# Side-chain replacements in a nanobody against a Bacteroidota capsid protein

The target is a capsid protein from Bacteroidota, possibly a single domain of it: MKYIPSIAFEEMSGSAKGVTAAKVKSRKYIRNRGYGGSTRTSYQASVKAVFKQLSQAWKGLTNAQILAWNAAANTAEGRSVLGTKSKISGCNLFMRLNYWVVYCGGSIMTAVPTLSGIEAPADATVVLSSSAMTFQLADIPSDVTNLKLIIQASEPQGNGITRAYSKAAAFGDPLTPVTTAIDIKSDYDEKCGAPSAGYPKVFFRYFYVNTATGEKSGEKMASAVLSA

The starting nanobody, numbered sequentially along its chain, is: QVQLVESGGGMVQPGGSLRLSCAASGFFLRFKRASWVRRAPGKGPEWVSTILRRKGDTSYADSVKGRFTISRDNAKNTLYLQMNSLKPEDTALYYCTADTGTDYRPEIEEHKYWGQGTQVTVSS

Backbone model:
């Protein structure tokens, strides 16, 4: 099985891909995003700062901690997080888990957490209109104490597009799982611009993160088309 | 190691200005709600200002609106408080705090991480 790209590359690629991959079709979307100054450069610098600090934290670990992370990366649980049976390093596991912990507002873990895995979210229904974009899970786990829902979305896509899940990128804050409808329109429009009649389709990837361990669940997919 | 370190405090005359800084380590301010809280002599903690994680949404106590500006440099992982038109009533120990809440006005109990504070003294 192939190596899963690092979270740093995935996050930058997703955001850069969302902006860059759309440069021909949606160059006007890029110009209409009001992040002030050079939005791409500022965003990329901010993401690089996170991974720089995580790398510095790794270099600051004791030898015993490094050995523990290396050992954890070679367990069945660690391989499940990394998604590969070949080249395993404690640094990869450290970066993978800690990125999600800090993304959700937690502190960098220096000790290896207990890894138990997370089941993927239930199916979601997304309803998209000119005034709302609602995301609703069919079900949630009974205990959501250390669980956050991450929703990633593509920029608005044209009618001829049938799949754009690879273009999905993070927007908004991590969410507490609930079964009621969540209106995500404000956060989506801020990041991506509003869907329109010419670009009415949005493609979603979503998953859970354990905020105590940084484990990521399997991803689920959903899509929506702007209704009249 | 979670740490918040405030700096930039000092003595200033009424009407003067100071800029407080707060360097964070062990976590990332870009992913957190961050606040300034102050404690005047003989008083309990008083919320001053908050910045939310996304887009720099900010809020201020009525006593400081128009005079103080909270900001955050995500690349440097540093929180700032620009204080202008300082009054003797602004004399206090100023703390930087962070948490995972989402409201513009946090309750004092919601602040999970605190610095040691930096003293601001406004006197003629």
């Amino acid at each position: 099985m192939k190596y899963i790209p690092s979270i740093a590359f995935e996050e930058m690629s997703g955001s850069a891909k969302g902006v860059t991959a759309a440069k021909v079709k949606s160059r006007k979307y890029i110009r209409n995003r009001g992040y002030g100054g050079s939005t791409r450069t500022s965003y990329q610098a901010s993401v690089k700062a996170v991974f720089k600090q995580l790398s510095q934290a790794w270099k600051g670990l004791t030898n015993a901690q490094i050995l523990a992370w290396n050992a954890a990366a070679n367990t069945a649980e660690g391989r499940s997080v990394l998604g590969t049976k070949s080249k395993i390093s404690g640094c990869n596991l450290f970066m993978r888990l800690n990125y999600w912990v800090v993304y959700c507002g937690g502190s960098i873990m220096t000790a290896v957490p207990t890894l138990s895995g997370i089941e993927a979210p239930a199916d979601a229904t997304v309803v998209l209109s000119s005034s709302a974009m609602t995301f609703q899970l069919a079900d949630i786990p009974s205990d959501v104490t250390n669980l956050k829902l991450i929703i990633q979305a593509s920029e608005p896509q044209g009618n001829g597009i049938t799949r754009a899940y690879s273009k999905a990128a993070a927007f908004g804050d991590p969410l507490t799982p609930v079964t009621t409808a969540i209106d995500i329109k404000s956060d989506y429009d801020e990041k991506c611009g509003a869907p329109s009649a010419g670009y009415p389709k949005v493609f979603f990837r979503y998953f859970y993160v354990n905020t105590a361990t940084g484990e990521k669940s399997g991803e689920k997919m959903a899509s929506a088309v702007l209704s009249a | 190691q979670v740490q918040l370190v405030e700096s930039g405090g000092g003595m200033v005359q009424p009407g003067g200005s100071l800029r407080l800084s707060c360097a964070a380590s062990g976590f990332f301010l870009r992913f957190k709600r961050a606040s300034w809280v102050r404690r005047a002599p003989g008083k309990g903690p008083e919320w001053v200002s908050t910045i939310l994680r996304r887009k720099g949404d900010t809020s201020y106590a009525d006593s400081v609106k128009g005079r103080f500006t909270i900001s955050r440099d995500n690349a440097k992982n540093t929180l700032y408080l620009q204080m202008n038109s300082l009054k003797p009533e602004d004399t206090a120990l100023y703390y930087c705090t962070a948490d995972t809440g989402t409201d513009y006005r946090p309750e004092i109990e919601e602040h999970k991480y605190w610095g040691q504070g930096t003293q601001v003294t406004v006197s003629s």

Nothing here is measured in a lab: the structures are computed, and each effect is judged by how a prediction model rates the interface.

## Lysine 112 to glutamine

We begin in the nanobody's CDR3 loop, changing lysine 112 to glutamine. Predicted affinity rises. Neither side chain keeps a steady hold on the target, so although the nanobody shifts position, the contacts do not explain the gain. This variant becomes our template, the best design so far and the basis for the next round.

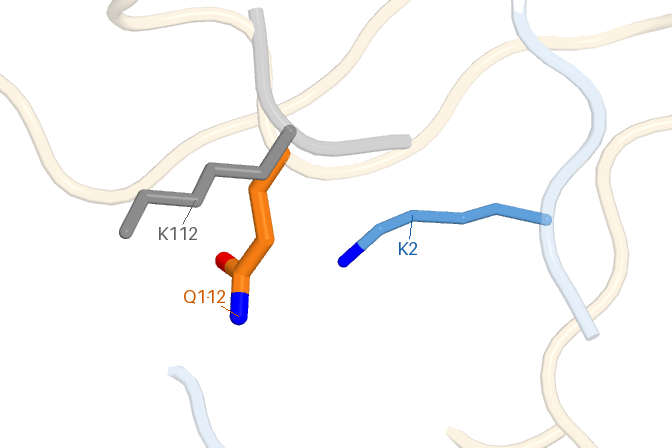
Lysine 112 to glutamine, with the old binder laid onto the new pose: the old side chain is gray, the new one orange, and the target's Lys2 blue. Each close-up shows one of several predicted models, with close polar atoms joined by dashes; a bond that most other predictions lack is treated as absent in the text.

## Leucine 52 to glutamate and tyrosine 104 to phenylalanine

This round pairs leucine 52 to glutamate, in CDR2, with tyrosine 104 to phenylalanine, in CDR3. Predicted binding is greatly reduced. Neither original residue touches the target consistently, yet the variant cannot be placed with confidence. The loops may depend on one of them for their shape, but we cannot tell which replacement is responsible. We keep neither.

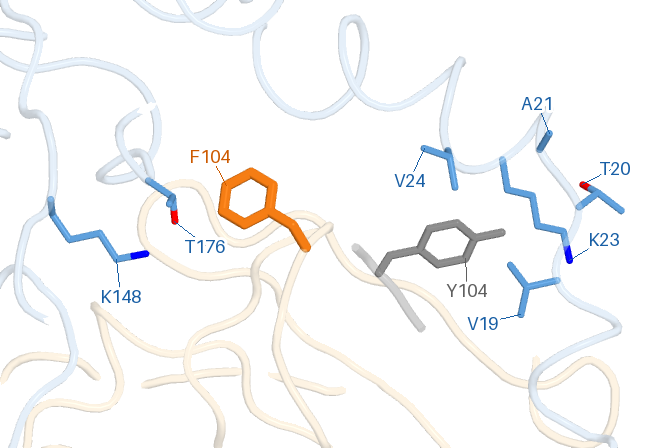
Tyrosine 104 to phenylalanine, laid onto the earlier pose, with target residues including Val19, Lys23, Lys148 and Thr176.

## Lysine 32 to leucine

In CDR1 we change lysine 32 to leucine, and the modelled interaction gets much stronger. The lysine rests against the target's Gly105 and hydrogen-bonds to its backbone. Leucine gives up that bond but stays against the glycine. The pose adjusts, and the nanobody's Tyr113 now bonds to the same glycine's backbone.

Glycine has no side chain, so a neighbor can lie close to its main chain, and a compact nonpolar group plausibly sits there more comfortably than a charged one. Leu32 joins the template.

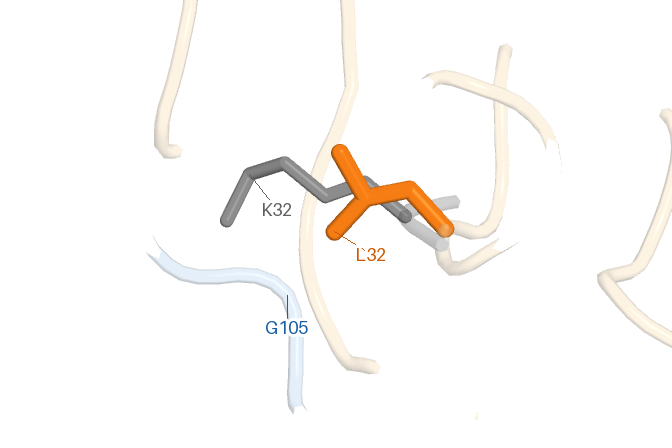
Lysine 32 to leucine, with the target's Gly105.

## Leucine 32 to glutamine

At the same position, we take leucine 32 to glutamine. Predicted affinity falls sharply. Glutamine hydrogen-bonds to the backbone of the target's Gly105, but the leucine's packing disappears, as does the bond from the nanobody's Tyr113 to that glycine. Added contact between the nanobody's Phe28 and the target's Leu54 does not compensate.

Notice that both lysine and glutamine bond to this backbone while Tyr113 does not, which suggests that they compete with it. The template keeps leucine.

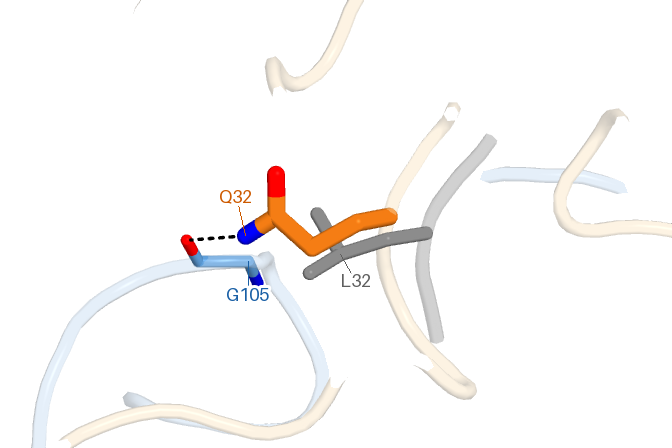
Leucine 32 to glutamine, with the target's Gly105.

## Glycine 26 to histidine and phenylalanine 28 to tryptophan

Next come two CDR1 replacements, glycine 26 to histidine and phenylalanine 28 to tryptophan. The modelled interaction gets far weaker. In the template, Gly26 makes a backbone-to-backbone hydrogen bond with the target's Ile108, while Phe28 nestles among the target's Val50, Gln53, Val102 and Ile108. Both replacements add bulk and either could crowd the site, but the variant gives no reliable pose to check. Both are dropped.

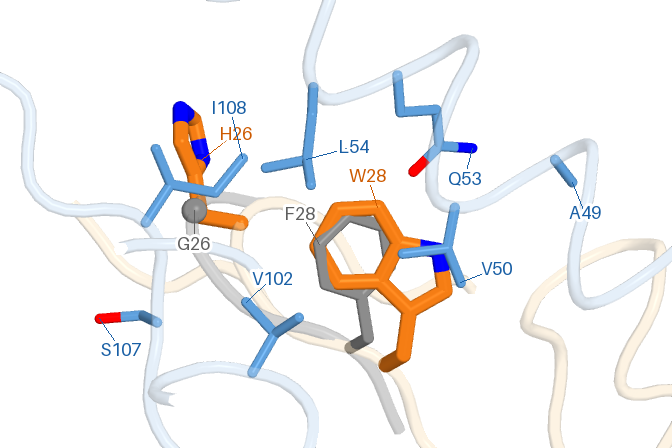
Glycine 26 to histidine and phenylalanine 28 to tryptophan, with target residues including Val50, Gln53, Val102 and Ile108.

## Arginine 53 to valine

Over in CDR2, we change arginine 53 to valine. Predicted binding is heavily reduced. The arginine forms a salt bridge with the target's Asp173, lies against that residue and Pro174, and hydrogen-bonds to the backbone of the target's Tyr103. Valine, short and uncharged, only grazes the aspartate.

In the shifted pose, the nanobody's Arg54 leaves the target's Asp187 for Asp173 and Tyr103, apparently a poor substitute. Its Tyr113 also loses the bond to the target's Gly105. Arg53 stays.

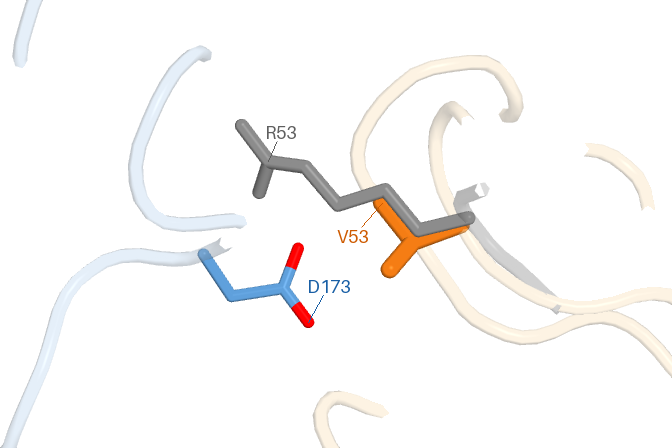
Arginine 53 to valine, with the old binder laid onto the new pose and the target's Asp173 drawn.

## Phenylalanine 27 to leucine and glutamine 112 to tyrosine

Here we combine phenylalanine 27 to leucine, in CDR1, with glutamine 112 to tyrosine, in CDR3. Predicted affinity falls. The phenylalanine lies against the target's Ser107, whereas leucine only brushes the target's Gln53 and Gly106. The glutamine has a faint contact with the target's Gly105, and tyrosine finds no lasting partner. Losing the ring's packing is a possible cause, though the replacements are not separated. The template stands.

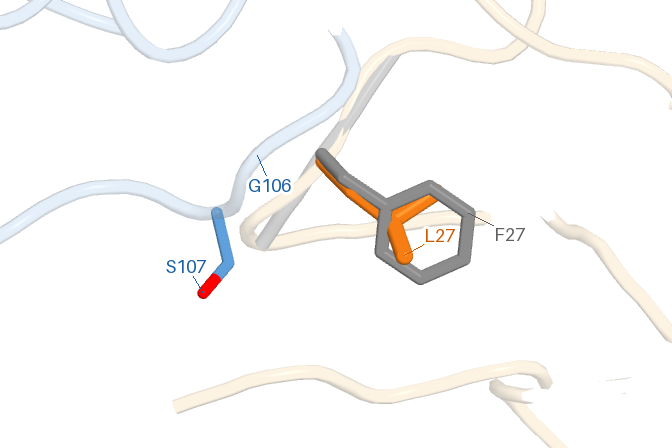
Phenylalanine 27 to leucine, with the target's Gly106 and Ser107.

## Arginine 53 to isoleucine

We now change arginine 53 to isoleucine, and the modelled interaction gets much weaker. No dependable pose emerges. Isoleucine is larger than valine, but it likewise cannot pair with the target's Asp173 or offer a side-chain hydrogen bond to the target's Tyr103. Nonpolar bulk seems unable to do this job, and we retain the arginine.

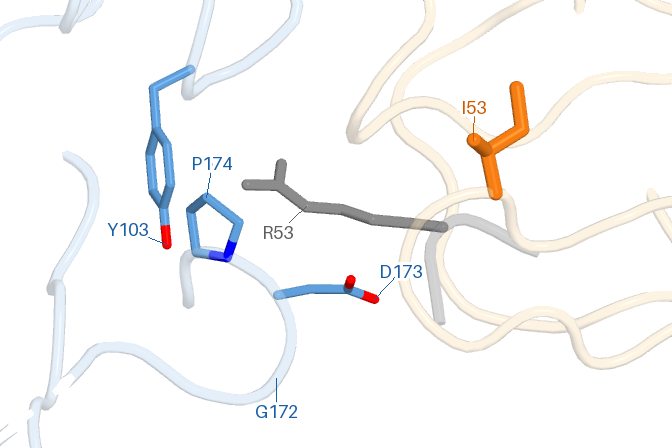
Arginine 53 to isoleucine, laid onto the earlier pose, with the target's Tyr103, Gly172, Asp173 and Pro174.

## Phenylalanine 28 to serine

Back in CDR1, the replacement is phenylalanine 28 to serine. Predicted affinity falls steeply. The template's ring covers a largely hydrophobic target patch around Val50, Val102 and Ile108. The variant's placement is uncertain, but a small polar serine would presumably leave that patch uncovered. Phe28 remains in the template.

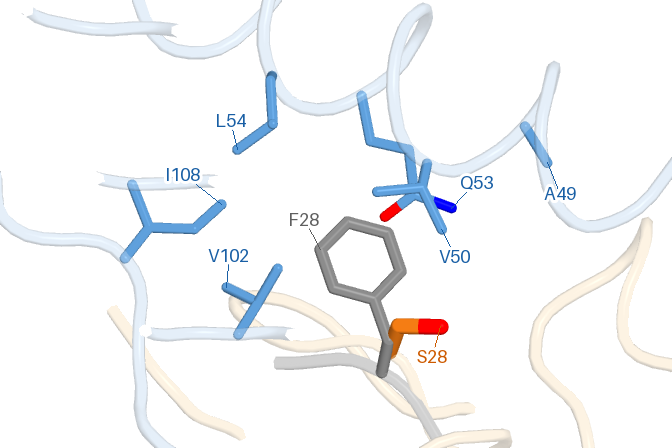
Phenylalanine 28 to serine, laid onto the earlier pose, with target residues including Val50, Leu54, Val102 and Ile108.

## Arginine 30 to aspartate

Further along CDR1, we change arginine 30 to aspartate. Predicted binding is reduced by a wide margin. Both side chains hydrogen-bond to the target's Ser46, but only arginine also lies along the target helix at Ser46 and Val50.

The nanobody moves: its Lys55 gains salt bridges to the target's Asp187 and Glu190, and its Phe28 reaches the target's Ala49. Meanwhile its Arg54 and Tyr113 lose their links to the target's Asp187 and Gly105, respectively. A short, charged side chain probably suits this partly nonpolar surface poorly, and we set it aside.

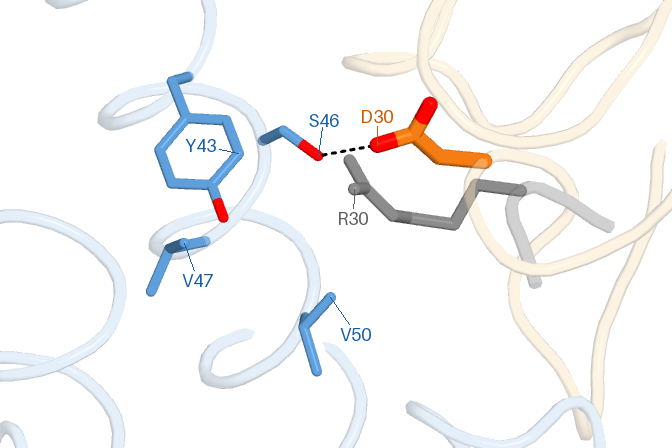
Arginine 30 to aspartate, with the target's Tyr43, Ser46, Val47 and Val50.

## Arginine 30 to leucine and glutamate 107 to arginine

This round joins arginine 30 to leucine with a CDR3 replacement, glutamate 107 to arginine. Predicted binding is improved. Leucine gives up the hydrogen bond and settles against the target's Tyr43, Ser46 and Val47. Packing spreads elsewhere too, as the nanobody's Phe28, Phe31 and Lys55 meet the target's Leu54, Tyr99 and Glu190, respectively.

Nanobody position 107 has no stable contact before or after. A better hydrophobic fit along the helix is a reasonable reading, but the charge reversal could also contribute. Both replacements enter the template.

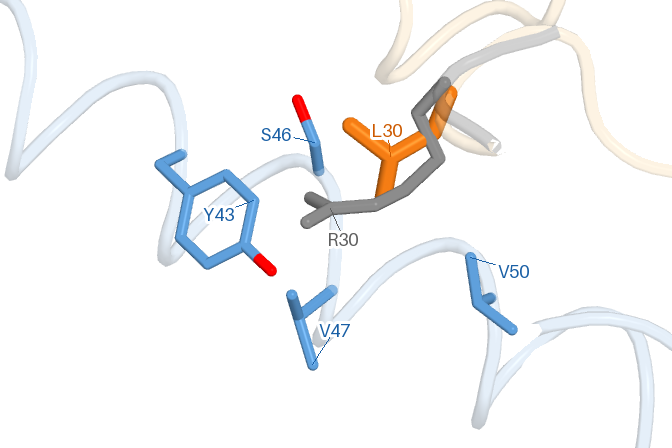
Arginine 30 to leucine, with the target's Tyr43, Ser46, Val47 and Val50.

## Arginine 53 to histidine and glutamine 112 to histidine

With arginine 53 to histidine and glutamine 112 to histidine together, the modelled interaction gets weaker. The nanobody's His53 touches and hydrogen-bonds to the target's Asp173, while its Arg54 takes over the salt bridge and leans on the target's Tyr103. However, the original arginine's contacts with the target's Pro174 and Tyr103 backbone are gone, and so is the glutamine's light touch on the target's Gly105.

Keeping a polar contact may be why the loss is milder than with valine or isoleucine, although the template differs and two positions change. Neither histidine is kept.

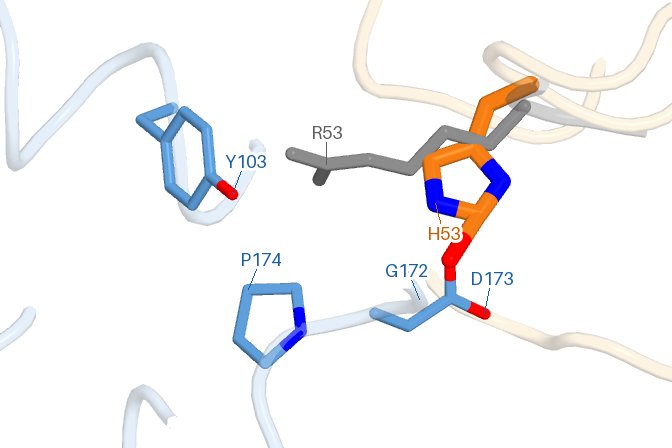
Arginine 53 to histidine, with the target's Tyr103, Gly172, Asp173 and Pro174.

## Arginine 54 to glutamine and tyrosine 113 to arginine

We change arginine 54 to glutamine in CDR2 and tyrosine 113 to arginine in CDR3. Predicted binding is essentially unchanged. The nanobody's Arg54 only skims the target's Gly172, whereas glutamine hydrogen-bonds to the target's Tyr43. Arg113, like the tyrosine it replaces, bonds to the target's Gly105 and Ser107.

Elsewhere, the nanobody's Asn74 engages the target's Ser46, while its Val2 and Phe27 come away from the target's Ser107. Gains and losses appear to cancel, and we stay with the template.

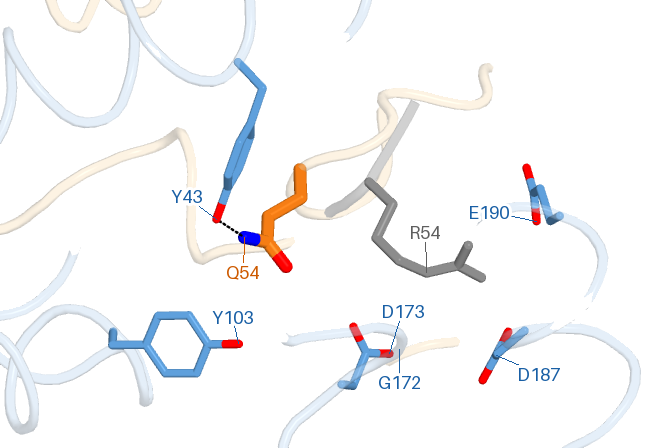
Arginine 54 to glutamine, with target residues including Tyr43, Gly172 and Asp173.

## Leucine 32 to tyrosine

In CDR1 we change leucine 32 to tyrosine. There is a large fall in predicted affinity. Leucine fits against the target's Gly105, and a bigger aromatic ring may not have room there, though without a trustworthy pose this remains an inference. We keep the leucine.

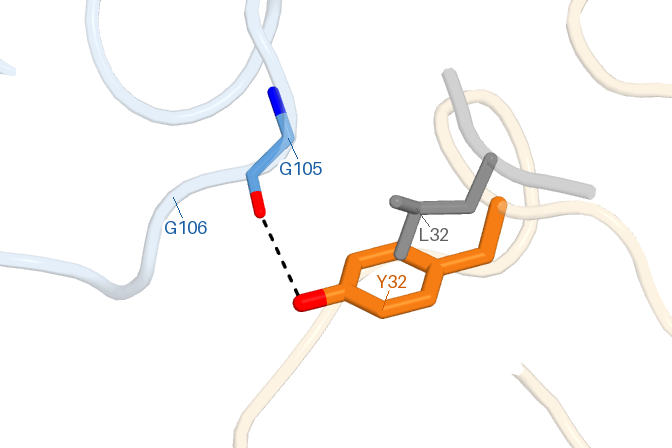
Leucine 32 to tyrosine, with the target's Gly105 and Gly106.

## What the predictions favor

The best design of the series carries arginine 30 to leucine, lysine 32 to leucine, glutamate 107 to arginine and lysine 112 to glutamine. Its predicted binding is greatly improved over the start, and its interface is modelled with confidence.

Its sequence is: QVQLVESGGGMVQPGGSLRLSCAASGFFLLFLRASWVRRAPGKGPEWVSTILRRKGDTSYADSVKGRFTISRDNAKNTLYLQMNSLKPEDTALYYCTADTGTDYRPRIEEHQYWGQGTQVTVSS

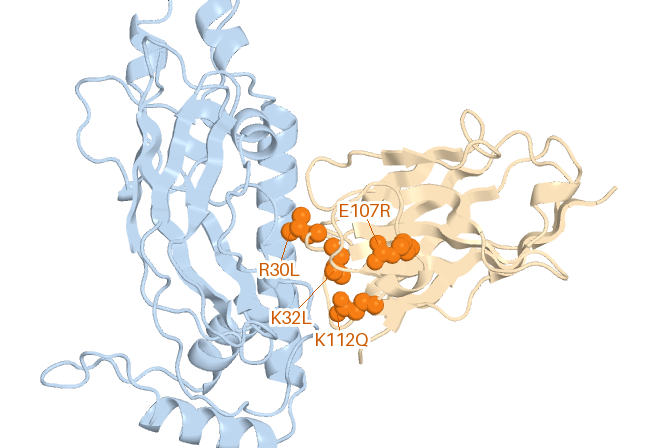
The whole final complex, with the target pale blue, the nanobody pale orange, and side chains that differ from the start as orange spheres.

So what does this target want? The predictions favor a hydrophobic CDR1. The nanobody's Phe28 and Phe31 cover the target helices around Val50 and Val102, and its Leu30 extends that cover toward the target's Tyr43. Position 32 does best with a medium-sized nonpolar side chain, leucine, against the target's Gly105.

Polar contacts surround this patch. The nanobody's Gly26 pairs backbones with the target's Ile108, and position 53 favors a long, positive arginine at the target's Asp173. Position 113 hydrogen-bonds to the target's Gly105 and Ser107, using tyrosine or, alongside glutamine at 54, arginine.

In the nanobody, the predictions argue against serine at 28, aspartate at 30, polar or bulky aromatic residues at 32, branched nonpolar residues at 53, and enlarging 26 and 28 together. They also counsel care with Leu52 and Tyr104, whose joint replacement is costly even though neither steadily touches the target.